Changes to a nanobody designed against antibiotic biosynthesis monooxygenase

The target is antibiotic biosynthesis monooxygenase from Pseudomonadota.

Target sequence: MTIGVVAKLKIKAGHEKEFETVFGELQAAVRANEPGTKQYDLFRSKTDPQTYVVMEQYADAAALDAHRKMPHMAATGPKLMPLLDGAPVIEASDKIS

Starting nanobody, numbered sequentially rather than by an antibody scheme: EVQLVESGGGLVQPGGSLRLSCAASGRTFDINYMGWFRQAPGQEREFVALIATSTGTTDYSDSAKGRFTISRDNAKNTVYLQMNSLKPEDTGVYFCAALIDWRSPPDYWGQGTQVTVSS

Predicted structure:
Amino acid sequence: MTIGVVAKLKIKAGHEKEFETVFGELQAAVRANEPGTKQYDLFRSKTDPQTYVVMEQYADAAALDAHRKMPHMAATGPKLMPLLDGAPVIEASDKIS
Amino acid sequence: EVQLVESGGGLVQPGGSLRLSCAASGRTFDINYMGWFRQAPGQEREFVALIATSTGTTDYSDSAKGRFTISRDNAKNTVYLQMNSLKPEDTGVYFCAALIDWRSPPDYWGQGTQVTVSS
């Protein structure tokens, strides 16, 4: 069952470009190394320039689990967590159609 | 399952030091990060320090930078938080945390250890 994930991230004011740069490196690694990750795209809110949304799709629960454990995910955390303004808001959903 | 056991909390004077320890046991091979969070009464848990288990890369909250040091003993599956130059604002319950994924809330928490900084 394909799983969709929406992650809403608020970035500390003034750190948006750094976040986008680090995220781009993560995104490239995901696309190169995770055949089970079908979508991994970054969007910026049209109403709050500090808010970003990551739209993700995984082939199944195992693909999502693998993504969470990838070396590039582990390497990115220390670079991204300091840039966040509060905790991410994450929603995982089953693909119905 | 992963179990986390903290120790090292206590009462200390302003300007003093404490070293917190957290021993991890169980199925730890999937844990990519270990770290410390703290909670003052009436507040949400706030990030203090993080260490990546594979690389040893660390990160700190603004309030911890320059005063606190996180380290890891790979042989014992133990992380430490050396807290120096303690202030009354550092008072709270300190929780060890283990994370698979930096985006999610920590997957595992310890029981917490009380740190009180007062004269």

All structures and effects on binding described here are computed predictions, not laboratory measurements.

1. Should the mutant with N to W at position 32 and Y to L at position 33, both in CDR1, be considered a gain-of-binding variant? Prediction: No, it loses binding relative to its parent, the starting design. The parent's N32 only grazes the target, while Y33 hydrogen-bonds to the backbone of target M73 and A74. Leucine has no hydroxyl for such bonds, and tryptophan adds bulk next door. Either could matter, but the mutant cannot be placed reliably on the target.

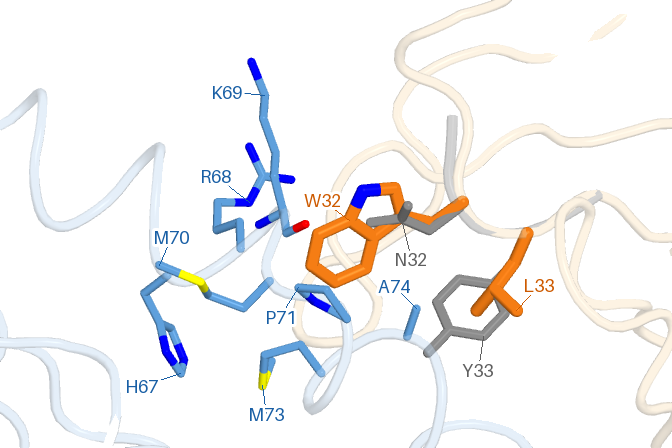
N to W at position 32 and Y to L at position 33, overlaid on the parent's pose near target R68, K69, M73 and A74, with old side chains gray, new ones orange and target residues blue. Only one of the repeated predictions is pictured each time, with dashes for its possible hydrogen bonds; the text follows the consensus of the predictions, so the two can differ.

2. What happens to binding with R to K at position 103 and S to V at position 104, in CDR3? Prediction: It likely goes down. The parent's R103 forms a salt bridge with target E56 and rests on M73, while S104 brushes target R68 and I90. Lysine keeps the charge and valine adds a nonpolar branch, but without a dependable pose the loss cannot be traced to either.

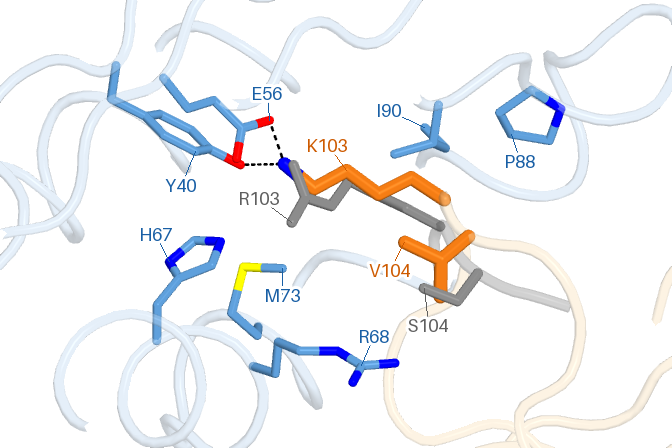
R to K at position 103 and S to V at position 104, with target E56, R68, M73 and I90.

3. Claim: the mutant with D to A at position 59, in CDR2, binds about as well as the parent. True or false? Prediction: False; it binds far better. Both side chains lie against target P78 and P82. Proline rings offer a carboxylate no partner, so alanine probably spares the cost of burying a charge. Nearby, binder F47 gains contact with target P82, and binder L99 with target M81. This mutant becomes the parent.

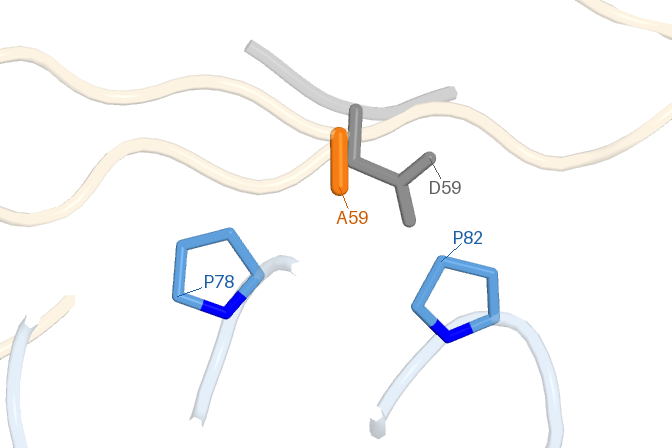
D to A at position 59, with target P78 and P82.

4. Would N to R at position 32 with Y to W at position 33 make a stronger or a weaker candidate? Prediction: Much weaker, it seems. The parent's N32 skims target R68 and K69, and Y33 bonds to the backbone of target M73 while lying against A74 and G77. Arginine could be repelled by those basic residues, and tryptophan could fit the helix poorly. No trustworthy pose emerges to distinguish these possibilities.

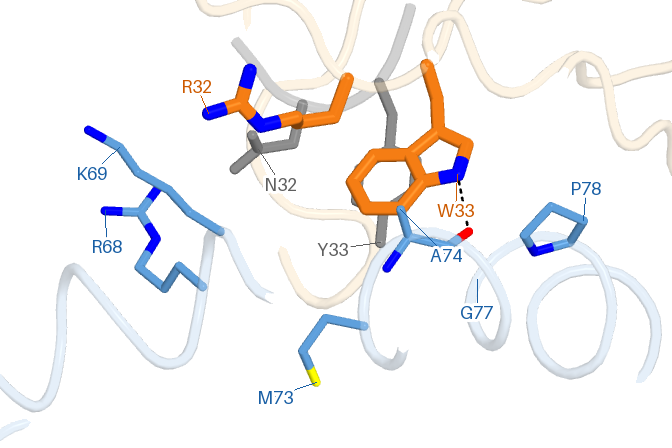
N to R at position 32 and Y to W at position 33, with target R68, K69, M73, A74 and G77.

5. Should we expect A to D at position 59, with L to G at position 99 in CDR3, to leave binding intact or alter it? Prediction: Alter it, much for the worse. The mutant's placement is uncertain, but it returns a charge to the site facing target P78 and P82 and removes the side chain resting on target M81. Mutant 3 suggests that the aspartate is costly; the glycine's share is unknown.

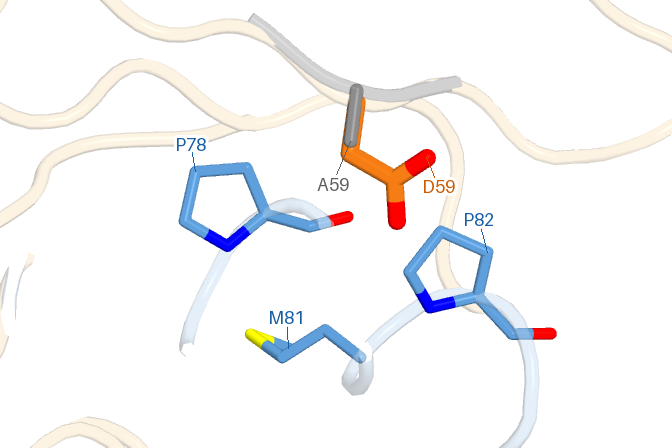
A to D at position 59, overlaid on the parent's pose near target P78, M81 and P82.

6. Does the mutant with T to N at position 58 in CDR2 and D to N at position 101 in CDR3 gain or lose affinity? Prediction: It loses a great deal. Binder position 58 is only marginally in touch with target P78 either way. The parent's D101 forms a salt bridge with target R68, whereas neutral N101 finds no lasting partner, and binder S104 leaves target I90. The lost charge may contribute, though neither change is tried alone.

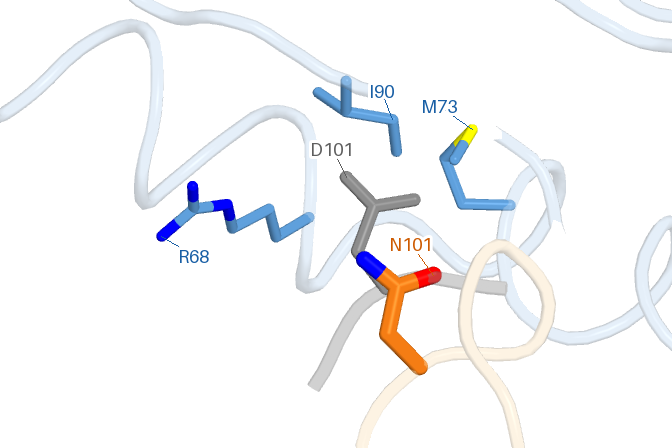
D to N at position 101, with target R68, M73 and I90.

7. Is the mutant with I to Y at position 100 and R to K at position 103, both in CDR3, a gain-of-binding variant? Prediction: Yes, it gains binding. Tyrosine lies against target R68, which isoleucine hardly reaches. Lysine keeps the salt bridge to target E56, loses arginine's close approach to the like-charged target R68, and settles against target A7, L9 and V54. Either change could supply the gain. It comes despite losing the bridge from binder D101 to target R68, so that bridge appears dispensable here. Both changes are carried forward.

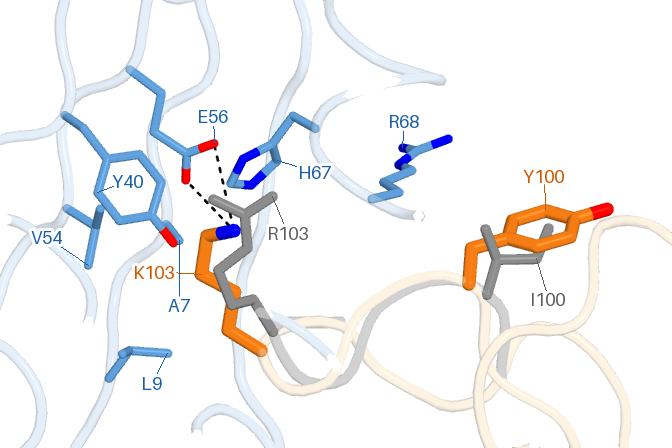
I to Y at position 100 and R to K at position 103, with target A7, L9, V54, E56 and R68.

8. What happens to binding with Y to W at position 33 and A to V at position 52, in CDR1 and CDR2? Prediction: It likely falls. Tryptophan covers target M73, A74 and G77, and the backbone hydrogen bond moves from M73 to A74. Binder position 52 shifts from target A74 to P78, while binder F37 and T55 lose contact with target M81 and A74, respectively. These exchanges offer no clear explanation.

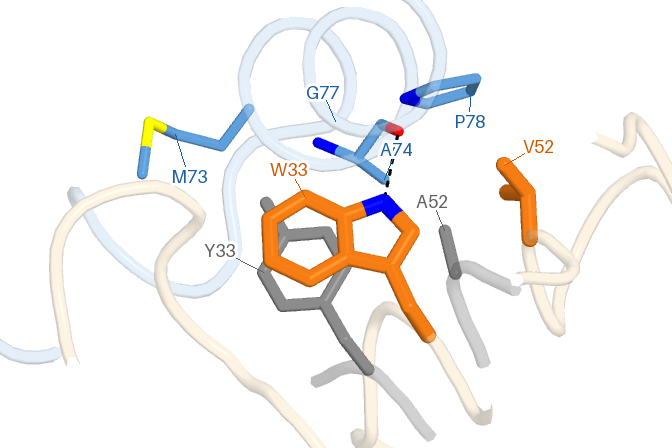
Y to W at position 33 and A to V at position 52, with target M73, A74, G77 and P78.

9. Claim: the mutant with only Y to W at position 33 binds about as well as the parent. True or false? Prediction: False; it binds far worse. The parent's tyrosine bonds to the backbone of target M73 and touches P78, while the mutant has no reliable pose. Tyrosine's size and hydroxyl probably suit this helix better, which also casts suspicion on W33 in mutants 4 and 8.

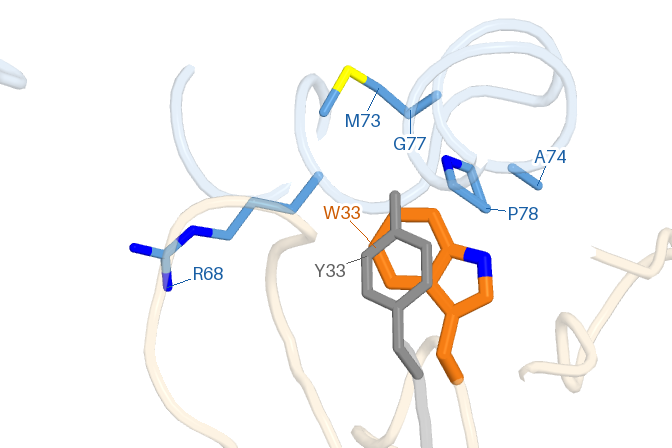
Y to W at position 33, with target M73, A74, G77 and P78.

10. Would L to V at position 99 with S to G at position 104 make a stronger or a weaker candidate? Prediction: Weaker, it seems. The shorter valine scarcely reaches target M81, and glycine only brushes target P88 and I90, where serine sits against I90. Both changes thin CDR3's packing on nonpolar surface, a plausible cause that cannot be divided between them.

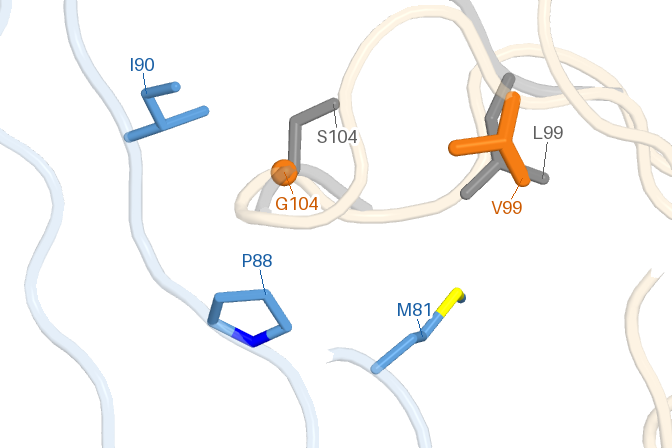
L to V at position 99 and S to G at position 104, with target M81, P88 and I90.

11. Should we expect L to H at position 50 in CDR2, with L to D at position 99, to leave binding intact? Prediction: No, it becomes much worse. Both parent leucines lie on target M81. Histidine keeps contact with target P78 and bonds to the backbone of A74 but leaves M81, and aspartate makes no stable contact. Binder D30 also loses its salt bridge to target K69. Together, the polar replacements probably leave the methionine poorly covered.

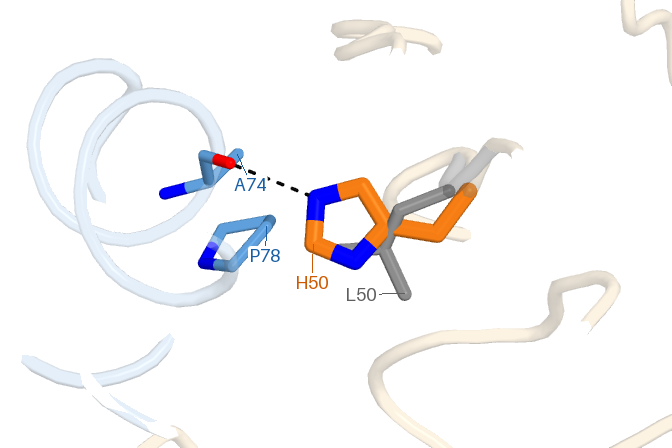
L to H at position 50 near target A74 and P78, with the parent overlaid on the mutant's pose.

12. Does the mutant with I to T at position 31 in CDR1 and A to V at position 52 gain or lose affinity? Prediction: It gains affinity. Binder position 31 has no persistent target contact before or after, while valine meets target P78 in place of alanine's contact with A74. Binder N32 and Y33 gain hydrogen bonds to the backbone of target R68 and A74, respectively. Valine may improve the fit, but an indirect effect of threonine is also possible. Both changes enter the parent.

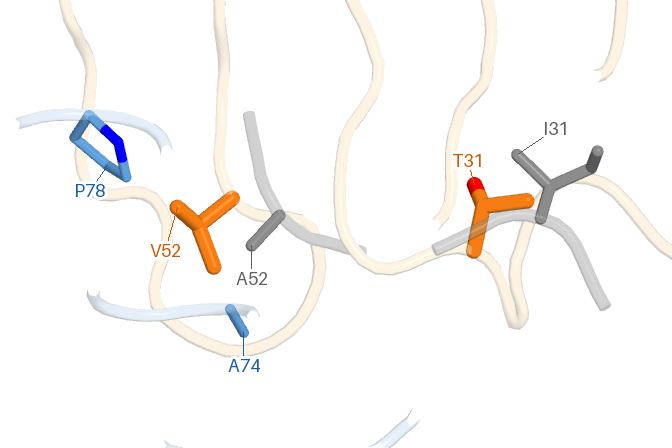
I to T at position 31 and A to V at position 52, with target A74 and P78.

13. Should A to L at position 59 be considered a gain-of-binding change? Prediction: No, it loses much of its binding. Leucine meets target M81 and L84 instead of P78 and P82, and the nanobody shifts. Binder N32 and Y33 lose their hydrogen bonds to the backbone of target R68, M73 and A74. Taken with mutant 3, this suggests that the site needs a side chain that is small as well as uncharged.

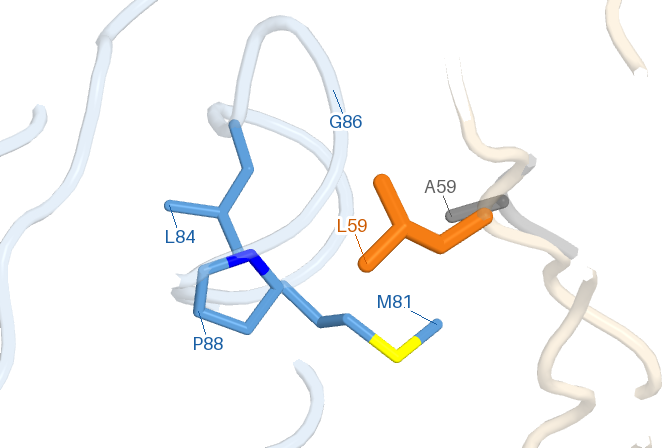
A to L at position 59 near target M81 and L84, with the parent overlaid on the mutant's pose.

14. What happens to binding with W to D at position 102, in CDR3? Prediction: It likely drops sharply. Tryptophan fills a pocket lined by target L9, F19, F23, L26, M73, T76, G77, L80 and M81. Aspartate reaches only G77 and L80, probably leaving a cavity and placing a charge in oily surroundings. A restored salt bridge between binder D101 and target R68 does not compensate.

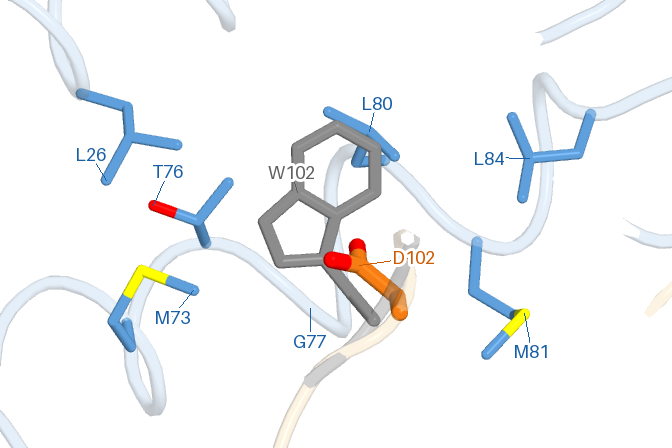
W to D at position 102, with target L26, M73, T76, G77, L80 and M81.

15. Claim: the mutant with Y to M at position 100 and the parent bind about equally. True or false? Prediction: True. Methionine rests against target R68 and K69 just as tyrosine does. The long carbon stems of these basic residues can support either side chain, so the ring and hydroxyl appear unnecessary. The parent keeps Y100.

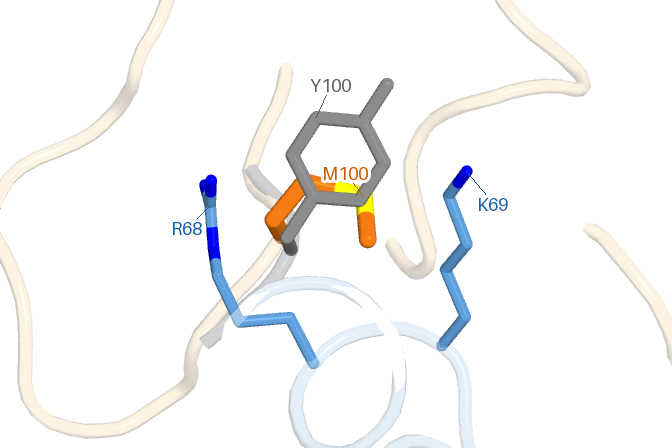
Y to M at position 100, with target R68 and K69.

16. Would L to I at position 50 make a stronger or a weaker candidate? Prediction: Neither; it seems equivalent. Leucine touches target G77, P78 and M81, while isoleucine retains only M81. Nonpolar cover for the methionine may be what matters most here, consistent with mutant 11. The parent keeps L50.

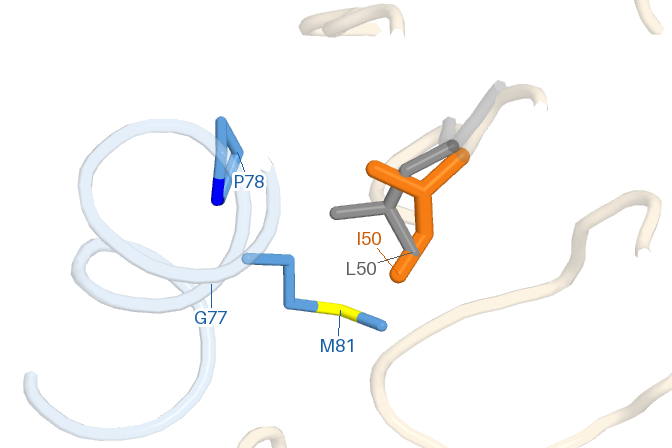
L to I at position 50, with target G77, P78 and M81.

17. Should we expect V to F at position 52 to leave binding intact or alter it? Prediction: Alter it, greatly for the worse. Phenylalanine lies on target A74 instead of P78. Binder L50 loses target G77, and binder W102 loses target F19 and F23 in the pocket. The large ring may keep the nanobody from seating fully, even though binder D101 again pairs with target R68.

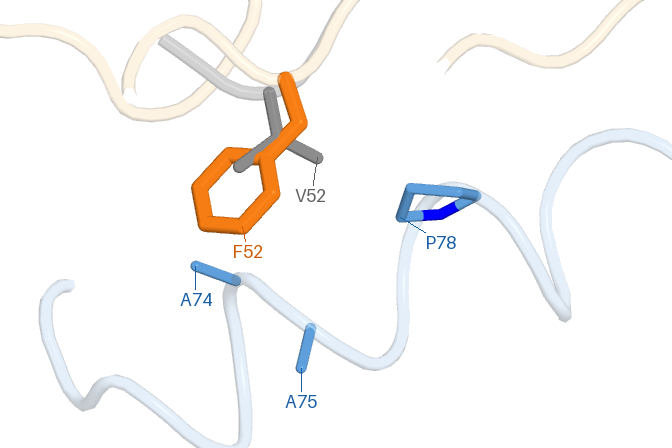
V to F at position 52, with target A74, A75 and P78.

18. Does the mutant with N to G at position 32 gain or lose affinity? Prediction: Neither; affinity is roughly conserved. Asparagine bonds to the backbone of target R68 and touches A74, whereas glycine has no regular contact. Binder Y33 also loses its bond to target A74, though binder V52 now touches that residue. The lost interactions apparently add little or are offset, and the parent keeps N32.

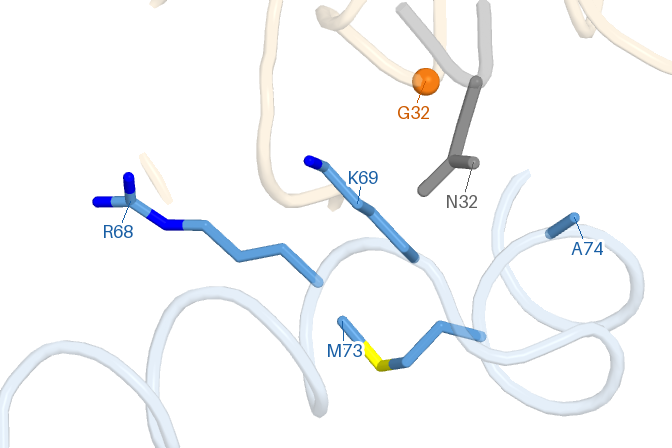
N to G at position 32, with target R68, K69, M73 and A74.

The best design overall is mutant 12, which has a confidently modelled interface and is predicted to bind far better than the start. It carries I to T at position 31, A to V at position 52, D to A at position 59, I to Y at position 100 and R to K at position 103.

Final sequence: EVQLVESGGGLVQPGGSLRLSCAASGRTFDTNYMGWFRQAPGQEREFVALIVTSTGTTAYSDSAKGRFTISRDNAKNTVYLQMNSLKPEDTGVYFCAALYDWKSPPDYWGQGTQVTVSS

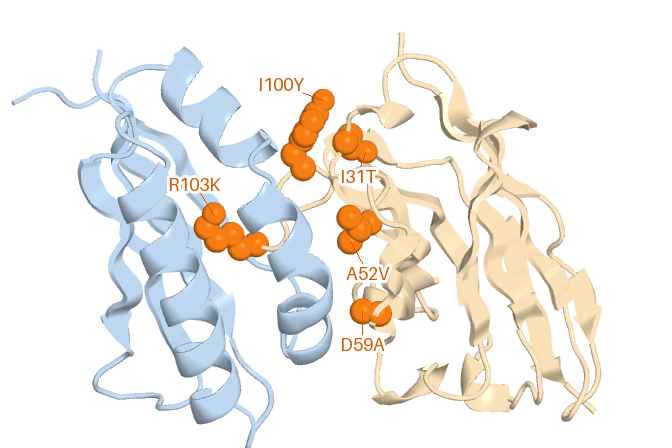
The whole final complex, with the target pale blue, the nanobody pale orange and side chains that differ from the start as orange spheres.

For this target, the predictions favor a large nonpolar anchor, binder W102, in the pocket lined by target F19, F23, L26 and L80. Beside it, binder K103 pairs with target E56 and lies along A7, L9 and V54, though its benefit appears only together with the change at position 100. Binder position 100 accepts tyrosine or methionine against target R68 and K69, and binder D107 supplies a salt bridge to R68.

Along the target's helical surface from M73 to P82, the predictions favor closely sized side chains on the binder: tyrosine at 33 for backbone hydrogen bonds, leucine or isoleucine at 50 and leucine at 99 to cover target M81, a compact residue such as valine at 52, and alanine at 59 against the prolines. Binder position 32 tolerates glycine.

They disfavor aspartate at binder positions 59 and 102, and extra bulk such as tryptophan at 33, phenylalanine at 52 or leucine at 59. Paired changes also argue against shortening binder L99 or placing polar residues at target M81. Overall, they favor a filled pocket and a close fit to the helix over an added salt bridge or hydrogen bond.